This site asks a binder to satisfy two kinds of chemistry at once: nonpolar side chains that favor burial, and backbone groups beside them that need hydrogen-bond partners once water is displaced. The target is a photosynthesis system II assembly factor Ycf48/Hcf136-like domain-containing protein from Anaerolineae, possibly one domain of it, and the binder is a helical minibinder of 84 residues. Every structure and every effect on binding here comes from computation, not experiment.

Target sequence: MLSLAISPHFAGDGILLAGTEANGLFRSDDRGRTWTRLGQEVIAGAVNSILLSPQFPTSADVLAMTGDELFVSRDGGQTWSQWATELNLAEGLAAVAAPQGLAPGAPLLVGLLDGRVLYS

Starting binder, the first working design: SPLSPEERERFYAELRRIGEDYSRRVREDVRNGRSQRAAKRRYNREILALMRKYPGADPELVAGYQARMAYVALLVIAERAASQ

Structure prediction before any mutation:
């Protein structure tokens, strides 16, 4: 398990997201007892980082980082698209943070494997 | 049920220890050009175990802490860039 995101309301909703080394990502709604694979037609490999909106699950935004792509869901992981950005991610991704949350147009901090840090 | 004040102190101390260990491992990995995967596997396993040990823990505290931990690798990358 390369990434784990815990709902800010986990005590009541039991929601976890987990990124795997080879099989995309999974969601649990029962505190990790059972898991459902998400986004498998779009996200297939390693998921190295998962970010949740600070208002999750009321704002159901989720960001998933693979080796060289950023994906976003606006429905808690049910459907996914690429995060719209002008940043060049081709060198590969080491880290991501969202200082202003995950709303459309929100800036991201992105660390690349070649040693650069980019800000959108 | 919510944690007692004593349980909350122990929970917070364990969470801090897990995060400090993660920060140290990630800094070493990034500085030496190594993959962060082992540090991430360890951190995520320990966080899950902590949440099971303290089912009444305040999840906003954990989510907030995880948000801060997302910056650890970014800070090391930035530090290395500045020293070059």
């Amino acid at each position: 398990m390369l990434s784990l995101a815990i709902s800010p309301h986990f005590a009541g909703d039991g929601i976890l997201l987990a990124g795997t080394e080879a099989n995309g990502l999974f969601r649990s709604d029962d505190r990790g007892r059972t898991w459902t694979r998400l986004g498998q037609e779009v996200i297939a490999g390693a998921v190295n980082s998962i970010l949740l909106s600070p208002q999750f699950p009321t704002s159901a935004d989720v960001l998933a980082m693979t080796g060289d792509e950023l994906f976003v869901s606006r429905d808690g992981g049910q459907t996914w698209s690429q995060w719209a950005t002008e940043l060049n991610l081709a060198e590969g991704l080491a880290a991501v943070a969202a200082p202003q949350g995950l709303a459309p147009g929100a800036p991201l901090l992105v660390g690349l494997l070649d040693g650069r840090v980019l800000y959108s | 049920s919510p944690l007692s004040p004593e349980e909350r102190e122990r929970f917070y101390a364990e969470l801090r220890r897990i995060g400090e260990d993660y920060s140290r491992r990630v800094r070493e990995d990034v500085r030496n050009g190594r993959s962060q995967r082992a540090a991430k596997r360890r951190y995520n396993r320990e966080i899950l175990a902590l949440m099971r040990k303290y089912p009444g823990a305040d999840p906003e505290l954990v989510a907030g802490y995880q948000a801060r931990m997302a910056y650890v690798a970014l800070l090391v990358i930035a530090e290395r860039a500045a020293s070059q």

## Candidate 1: Q36L and Y71F

The binder's Gln36, in helix 2, hydrogen-bonds to the backbone of target Ala94, and its Tyr71, in helix 3, rests on target Ala97 and Leu109. With Q36L and Y71F, predicted binding falls sharply. Phe71 keeps both partners, but Leu36 only grazes Ala94. Leucine's side chain cannot hydrogen-bond, which may contribute, though this pair alone cannot separate the swaps.

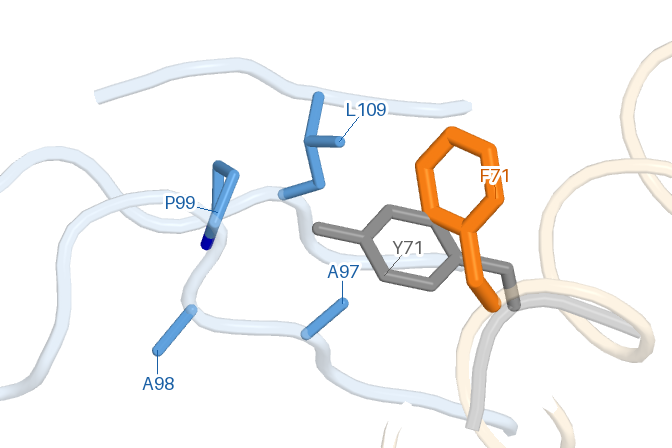
Y71F, with the old side chain in gray, the new one in orange, and target Ala97, Ala98, Pro99 and Leu109 in blue. These views use one predicted model apiece and draw its polar contacts as dashes; the discussion ignores those that don't recur across predictions.

## Candidate 2: Q66V

Q66V replaces a helix 3 glutamine that hydrogen-bonds to the backbone of target Leu4 and lies against Ile6. The outcome is a large decline in predicted binding. Val66 scarcely reaches either residue, and a nonpolar group probably suits this stretch of backbone poorly.

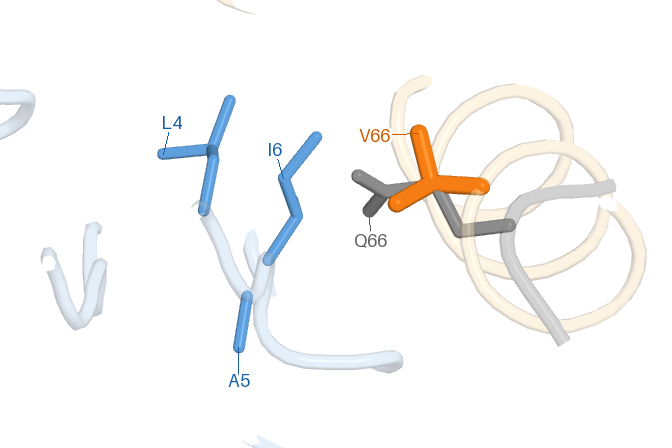
Q66V beside target Leu4, Ala5 and Ile6.

## Candidate 3: L48H and A81L

The binder's Leu48, in helix 2, sits against target Met1 and Leu4, while its Ala81, in helix 3, brushes target Gly115. The L48H and A81L form is predicted to perform far worse than the working design. It cannot be placed reliably on the target, so contacts offer no explanation.

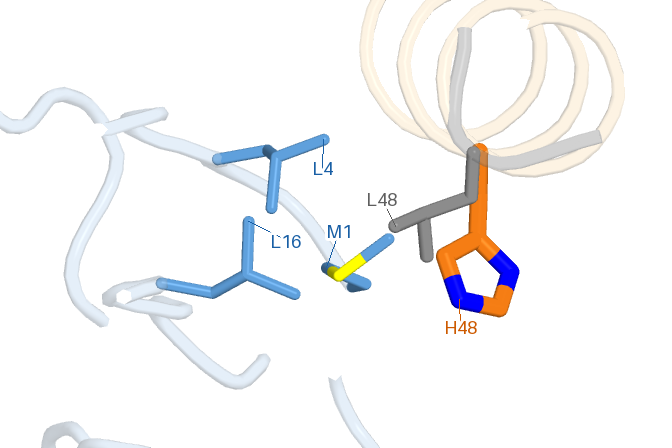
L48H laid onto the earlier design's pose, near target Met1, Leu4 and Leu16.

## Candidate 4: Y71F

Y71F alone removes the hydroxyl from the ring lying on target Ala97 and Leu109. This binder is expected to engage the target less tightly than the working design. Phe71 keeps those contacts and adds target Pro99, but binder Gln36 loses its hydrogen bond, suggesting a shifted fit. The steeper loss in candidate 1 implies that Q36L carries its own cost.

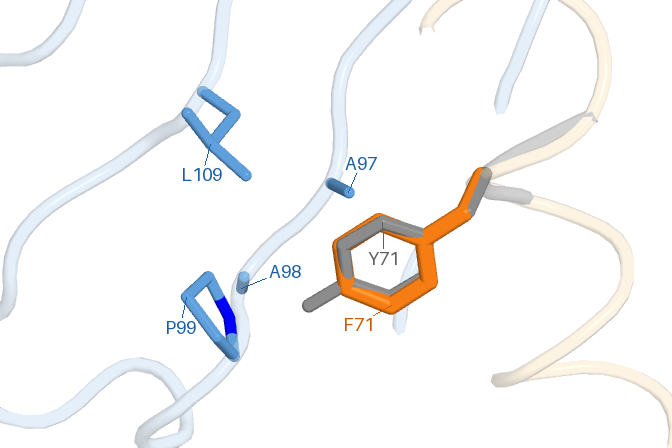
Y71F beside target Ala97, Pro99 and Leu109.

## Candidate 5: Q66F

Q66F puts an aromatic ring in place of the amide that bonds to target Leu4 and touches Ile6. Predicted binding drops steeply. No dependable bound arrangement emerges, although the result fits the idea that nonpolar side chains are unwelcome here.

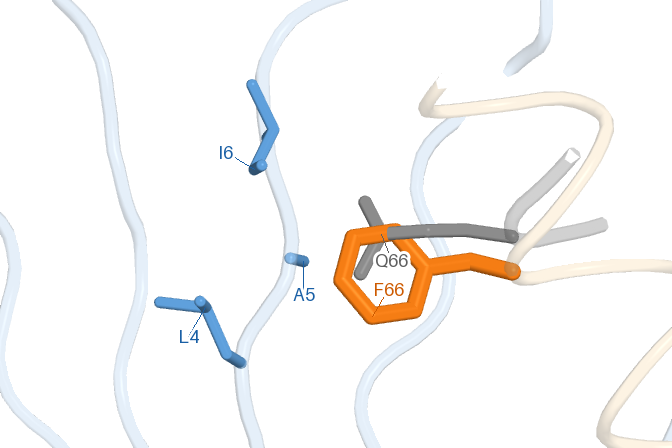
Q66F with target Leu4, Ala5 and Ile6.

## Candidate 6: E46R and Y65Q

E46R in helix 2 and Y65Q in helix 3 change residues that have no lasting contact with the target. The computed outcome is an improvement in binding, and both swaps enter the working design. Neither new residue holds on to the target, so contacts do not explain the gain. An effect on the binder's own helices or charge is possible.

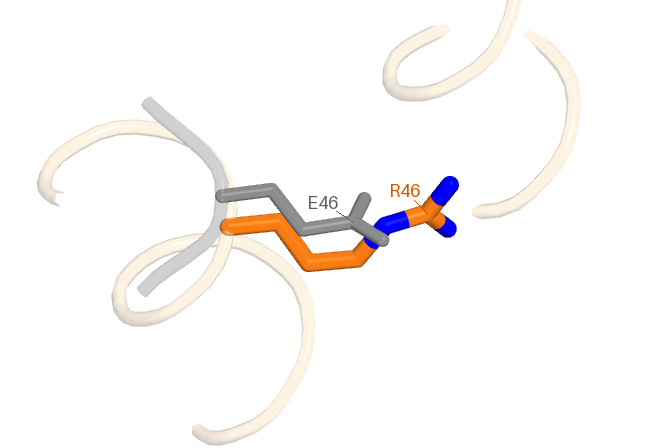
E46R, with no target residue close enough to draw.

## Candidate 7: Q66T

Q66T shortens the binder side chain that still bonds to the backbone of target Leu4. This form is predicted to perform on a par with the working design, which keeps Gln66. Thr66 only skims target Leu4 and Ile6, so the hydrogen bond appears dispensable here. Threonine resembles valine in shape, and its hydroxyl may explain the milder result, though valine was tried in an earlier design.

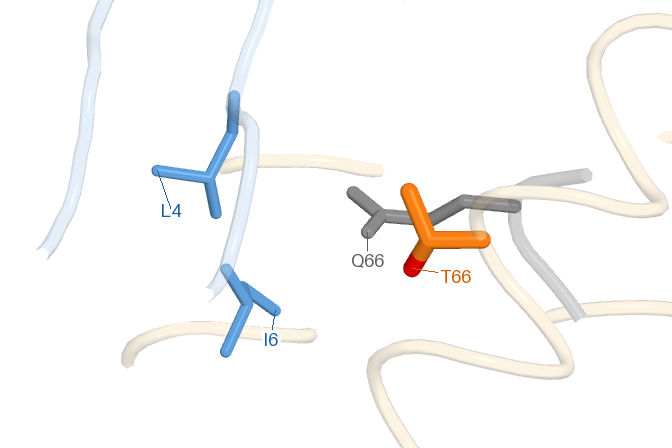
Q66T beside target Leu4 and Ile6.

## Candidate 8: R68M

R68M removes a charge from a helix 3 position with no regular target partner. The binder bearing it is expected to hold about as tightly as the working design, and the swap is not kept. Met68 also stays clear of the target, which probably explains the indifference.

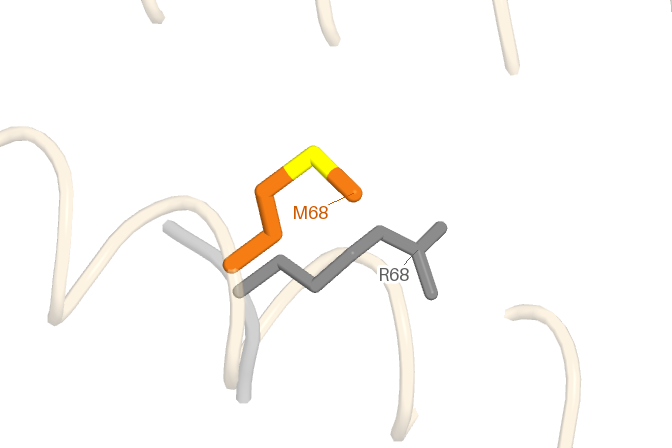
R68M, with no target residue within drawing range.

## Candidate 9: K40L and P59L

The binder's Lys40, in helix 2, lies along target Leu2 and hydrogen-bonds to the backbone of Asn48. Its Pro59, in helix 3, meets target Phe10. With K40L and P59L, predicted binding goes down. Leu40 retains Leu2 but loses the bond, while Leu59 touches target Ile6 and Phe10. The added packing may not repay the lost polar contact, but either swap could be responsible.

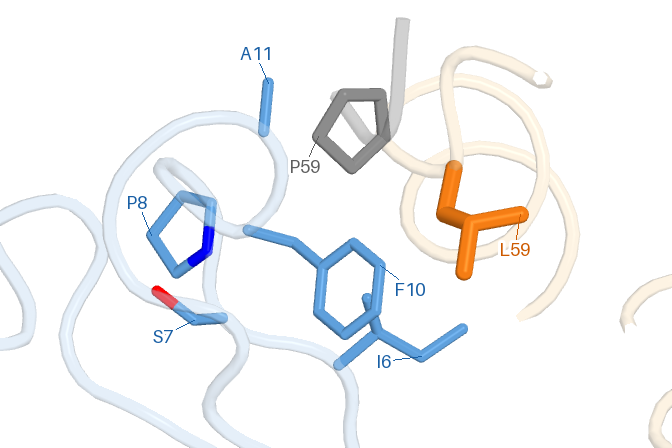
P59L near target Ile6, Ser7 and Phe10.

## Candidate 10: A67E and A73D

A67E and A73D add acids to helix 3, where Ala67 has no stable partner and Ala73 grazes target Ala95. Predicted binding is essentially unchanged, and the working design stands. Glu67 remains out of contact and Asp73 still just grazes Ala95, so both charges probably stay in water.

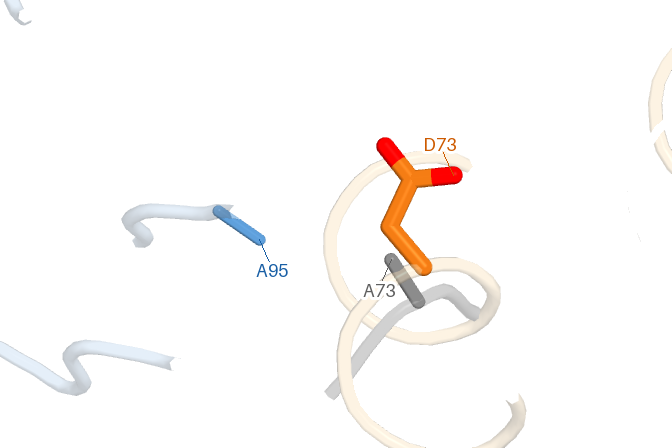
A73D beside target Ala95.

## Candidate 11: Q66M and A73G

Q66M removes the amide bonded to target Leu4, and A73G removes the methyl near target Ala95. This form performs far worse than the working design in the predictions. Met66 lies against target Leu4 and Ile6 without the bond, and Gly73 loses touch. Another nonpolar residue at binder position 66 is a plausible cause, but glycine may also loosen the helix.

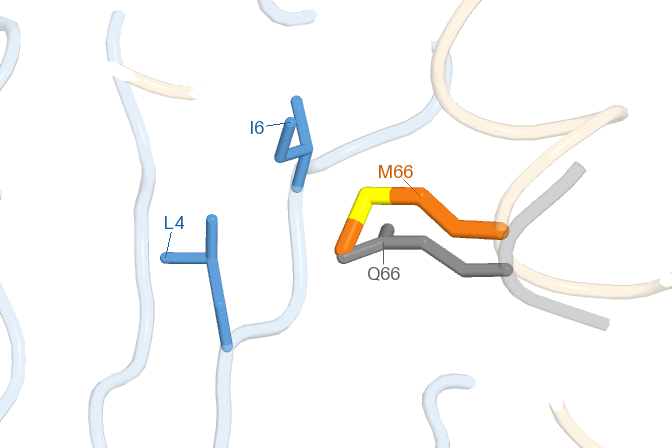
Q66M beside target Leu4 and Ile6.

## Candidate 12: S83A

S83A alters a serine near the binder's C-terminus that makes no persistent target contact. Modelled binding is about as tight as before, and Ser83 stays. Ala83 finds no partner either, so the position probably matters little.

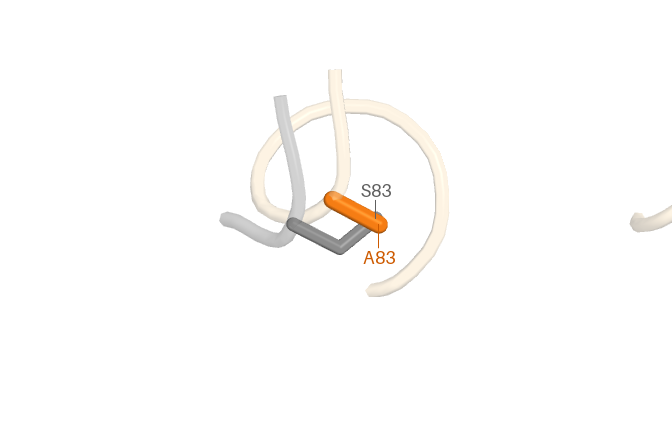
S83A, with no target residue near enough to show.

## Candidate 13: A73E and A81I

A73E and A81I enlarge two helix 3 alanines that lightly touch target Ala95 and Gly115, respectively. Predicted binding goes down. Glu73 remains marginal, while Ile81 settles against target Asp114 and Gly115. Binder Gln36, Glu60 and Ile77 lose contacts, so the added bulk may disturb the wider fit.

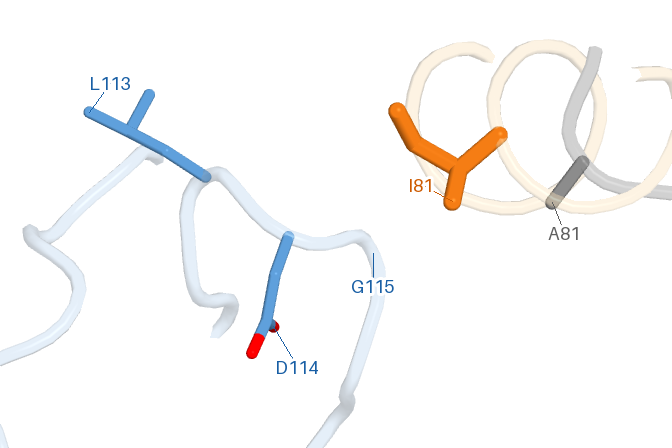
A81I near target Leu113, Asp114 and Gly115, with the old binder laid onto the new pose.

## Candidate 14: P59G

P59G removes the ring that meets target Phe10 at the start of helix 3. The outcome is an improvement in predicted binding, and the swap is carried forward. Gly59 makes a backbone-to-backbone hydrogen bond with target Ser7. In the preceding loop, binder Ala57 pairs likewise with target Ala11, and the backbone of binder Pro55 bonds to target Arg31. Glycine has the backbone NH and flexibility that proline lacks, which probably lets this segment approach more closely.

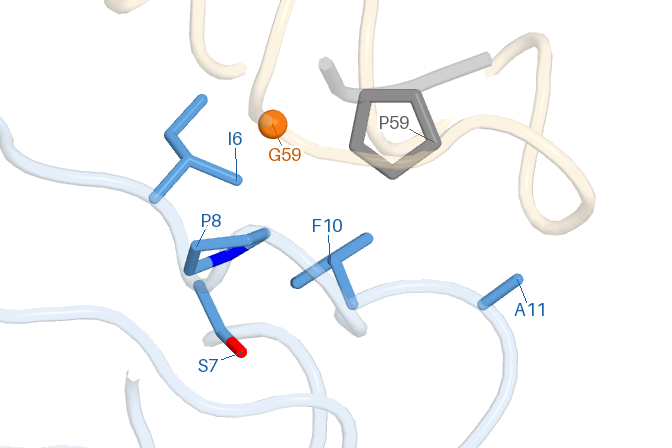
P59G near target Ser7, Phe10 and Ala11.

## Candidate 15: P55Q

P55Q replaces the loop proline whose backbone bonds to target Arg31. This form is predicted to perform worse than the working design. Gln55 hardly reaches Arg31, and binder Ala57 and Asp58 lose their bonds to target Ala11. Proline's rigidity may hold this loop in shape.

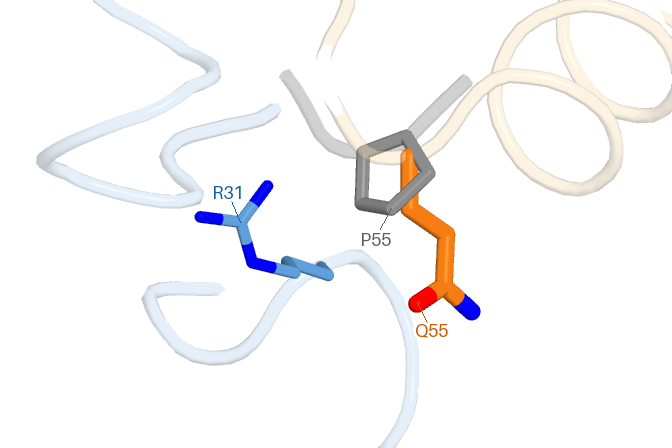
P55Q beside target Arg31.

## Candidate 16: Y12K and A73D

The binder's Tyr12, in helix 1, has no settled target contact, and its Ala73 brushes target Ala95. With Y12K and A73D, the binder is expected to engage more tightly, and it becomes the working design. Lys12 stays off the target and Asp73 only skirts it, but binder Leu74 gains target Gly111, and binder Ile77 trades target Gly115 for Ala94 and Leu113. Helix 3 may be better seated. Neither swap is tested alone, and A73D brought no gain alongside A67E, so the credit remains open.

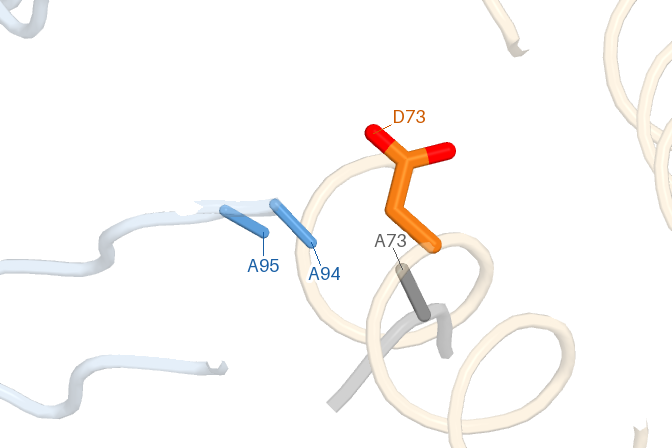
A73D beside target Ala94 and Ala95.

## Candidate 17: G59S and L74Y

The binder's Gly59 pairs with the backbone of target Ser7, and its Leu74, in helix 3, nestles among target Ala95, Gly111 and Val117. With G59S and L74Y, predicted binding falls sharply. Ser59 bonds to the target backbone at Ser7 and Pro8, and Tyr74 at Gly115. However, Tyr74 leaves Ala95, and binder Gln36 and Asp58 lose contacts. Either larger side chain might crowd a close fit.

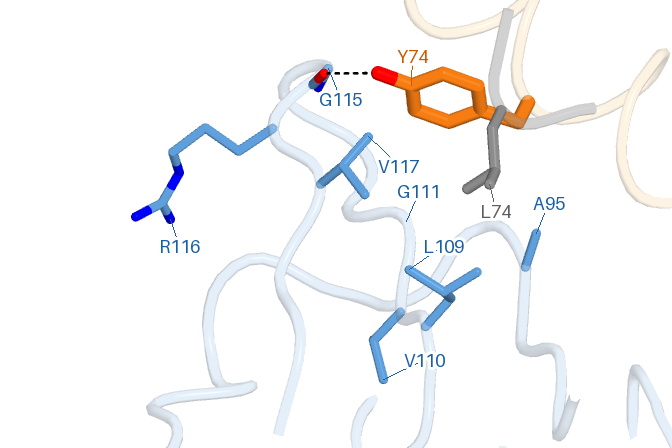
L74Y among target Ala95, Gly111, Gly115 and Val117.

## Candidate 18: A57L and A81S

A57L changes the loop alanine paired with target Ala11, and A81S changes the one skimming target Asp114 and Gly115. The result is a decline in computed binding. Leu57 now leans on target Phe10 and Ser81 on Gly115, but the loop's bonds from positions 55 and 57 disappear. A displaced loop is a likely reason, though A81S may contribute.

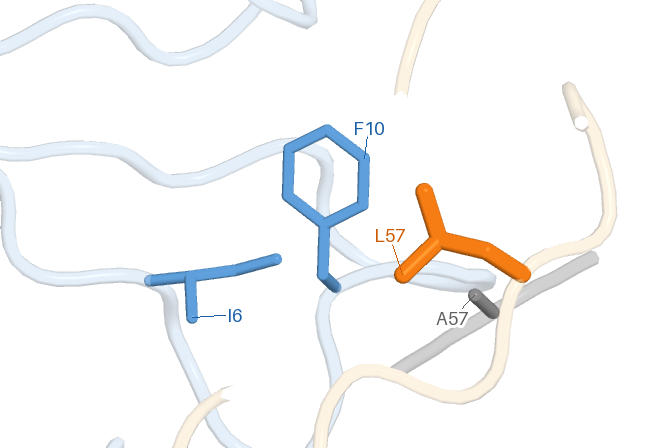
A57L beside target Ile6 and Phe10.

## Candidate 19: L48R

L48R replaces a helix 2 leucine that by now only grazes target Met1, Leu4 and Leu16. This form is predicted to match the working design and is not adopted. Arg48 hydrogen-bonds to the backbone of target Gly32, a gain perhaps offset by the cost of taking its charge partly out of water.

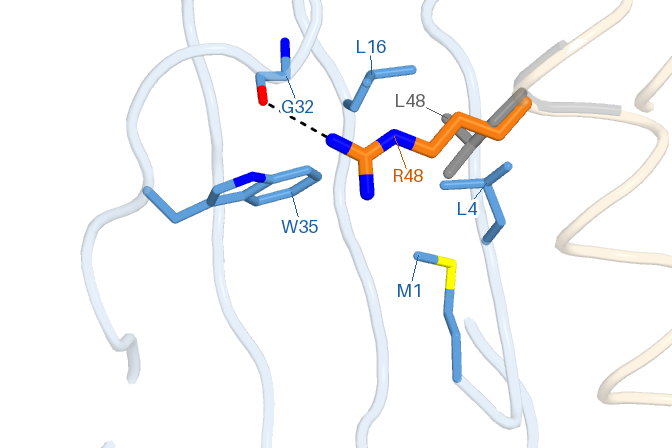
L48R near target Met1, Leu4, Leu16, Gly32 and Trp35.

## The resulting design

The best design is candidate 16, which carries Y12K, E46R, P59G, Y65Q and A73D. Its interface is modelled with confidence, and its predicted binding is far better than that of the starting binder.

Final sequence: SPLSPEERERFKAELRRIGEDYSRRVREDVRNGRSQRAAKRRYNRRILALMRKYPGADGELVAGQQARMAYVDLLVIAERAASQ

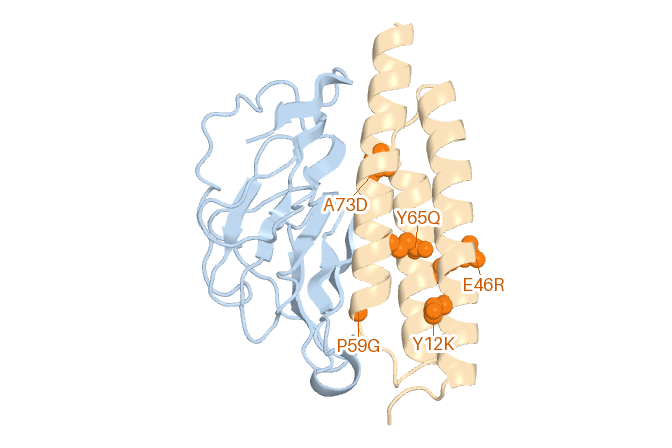
The whole final complex, with the target in pale blue, the binder in pale orange, and side chains that differ from the start as orange spheres.

## What this target wants

The predictions favor polar side chains facing the target's backbone. Binder Gln36 bonds to target Ala94, Lys40 to Asn48, Asn44 to Met1 and Leu2, and Gln66 to Leu4, while binder Arg41 forms a salt bridge with target Glu21. Position 66 tolerates threonine, but every candidate with a nonpolar residue there fares far worse.

Nonpolar packing comes from binder Ile47, Met51 and Val62 on the target's Leu4, Ile6 and Phe10 patch. Binder Tyr71, Leu74, Ile77 and Ala78 cover the target surface around Ala95, Leu109 and Gly115, with tyrosine preferred to phenylalanine at 71.

Between helices 2 and 3, the predictions favor a close backbone fit: proline at binder position 55, glycine at 59, probably a small residue at 57, and Asp58 bonding to the target backbone at Phe10 and Ala11. They discourage adding bulk at 57, 59, 74 or 81, although that evidence comes only from paired swaps. Charged residues are tolerated at several positions away from the interface or on its rim, and a new contact is no assurance of better predicted binding when existing ones are lost.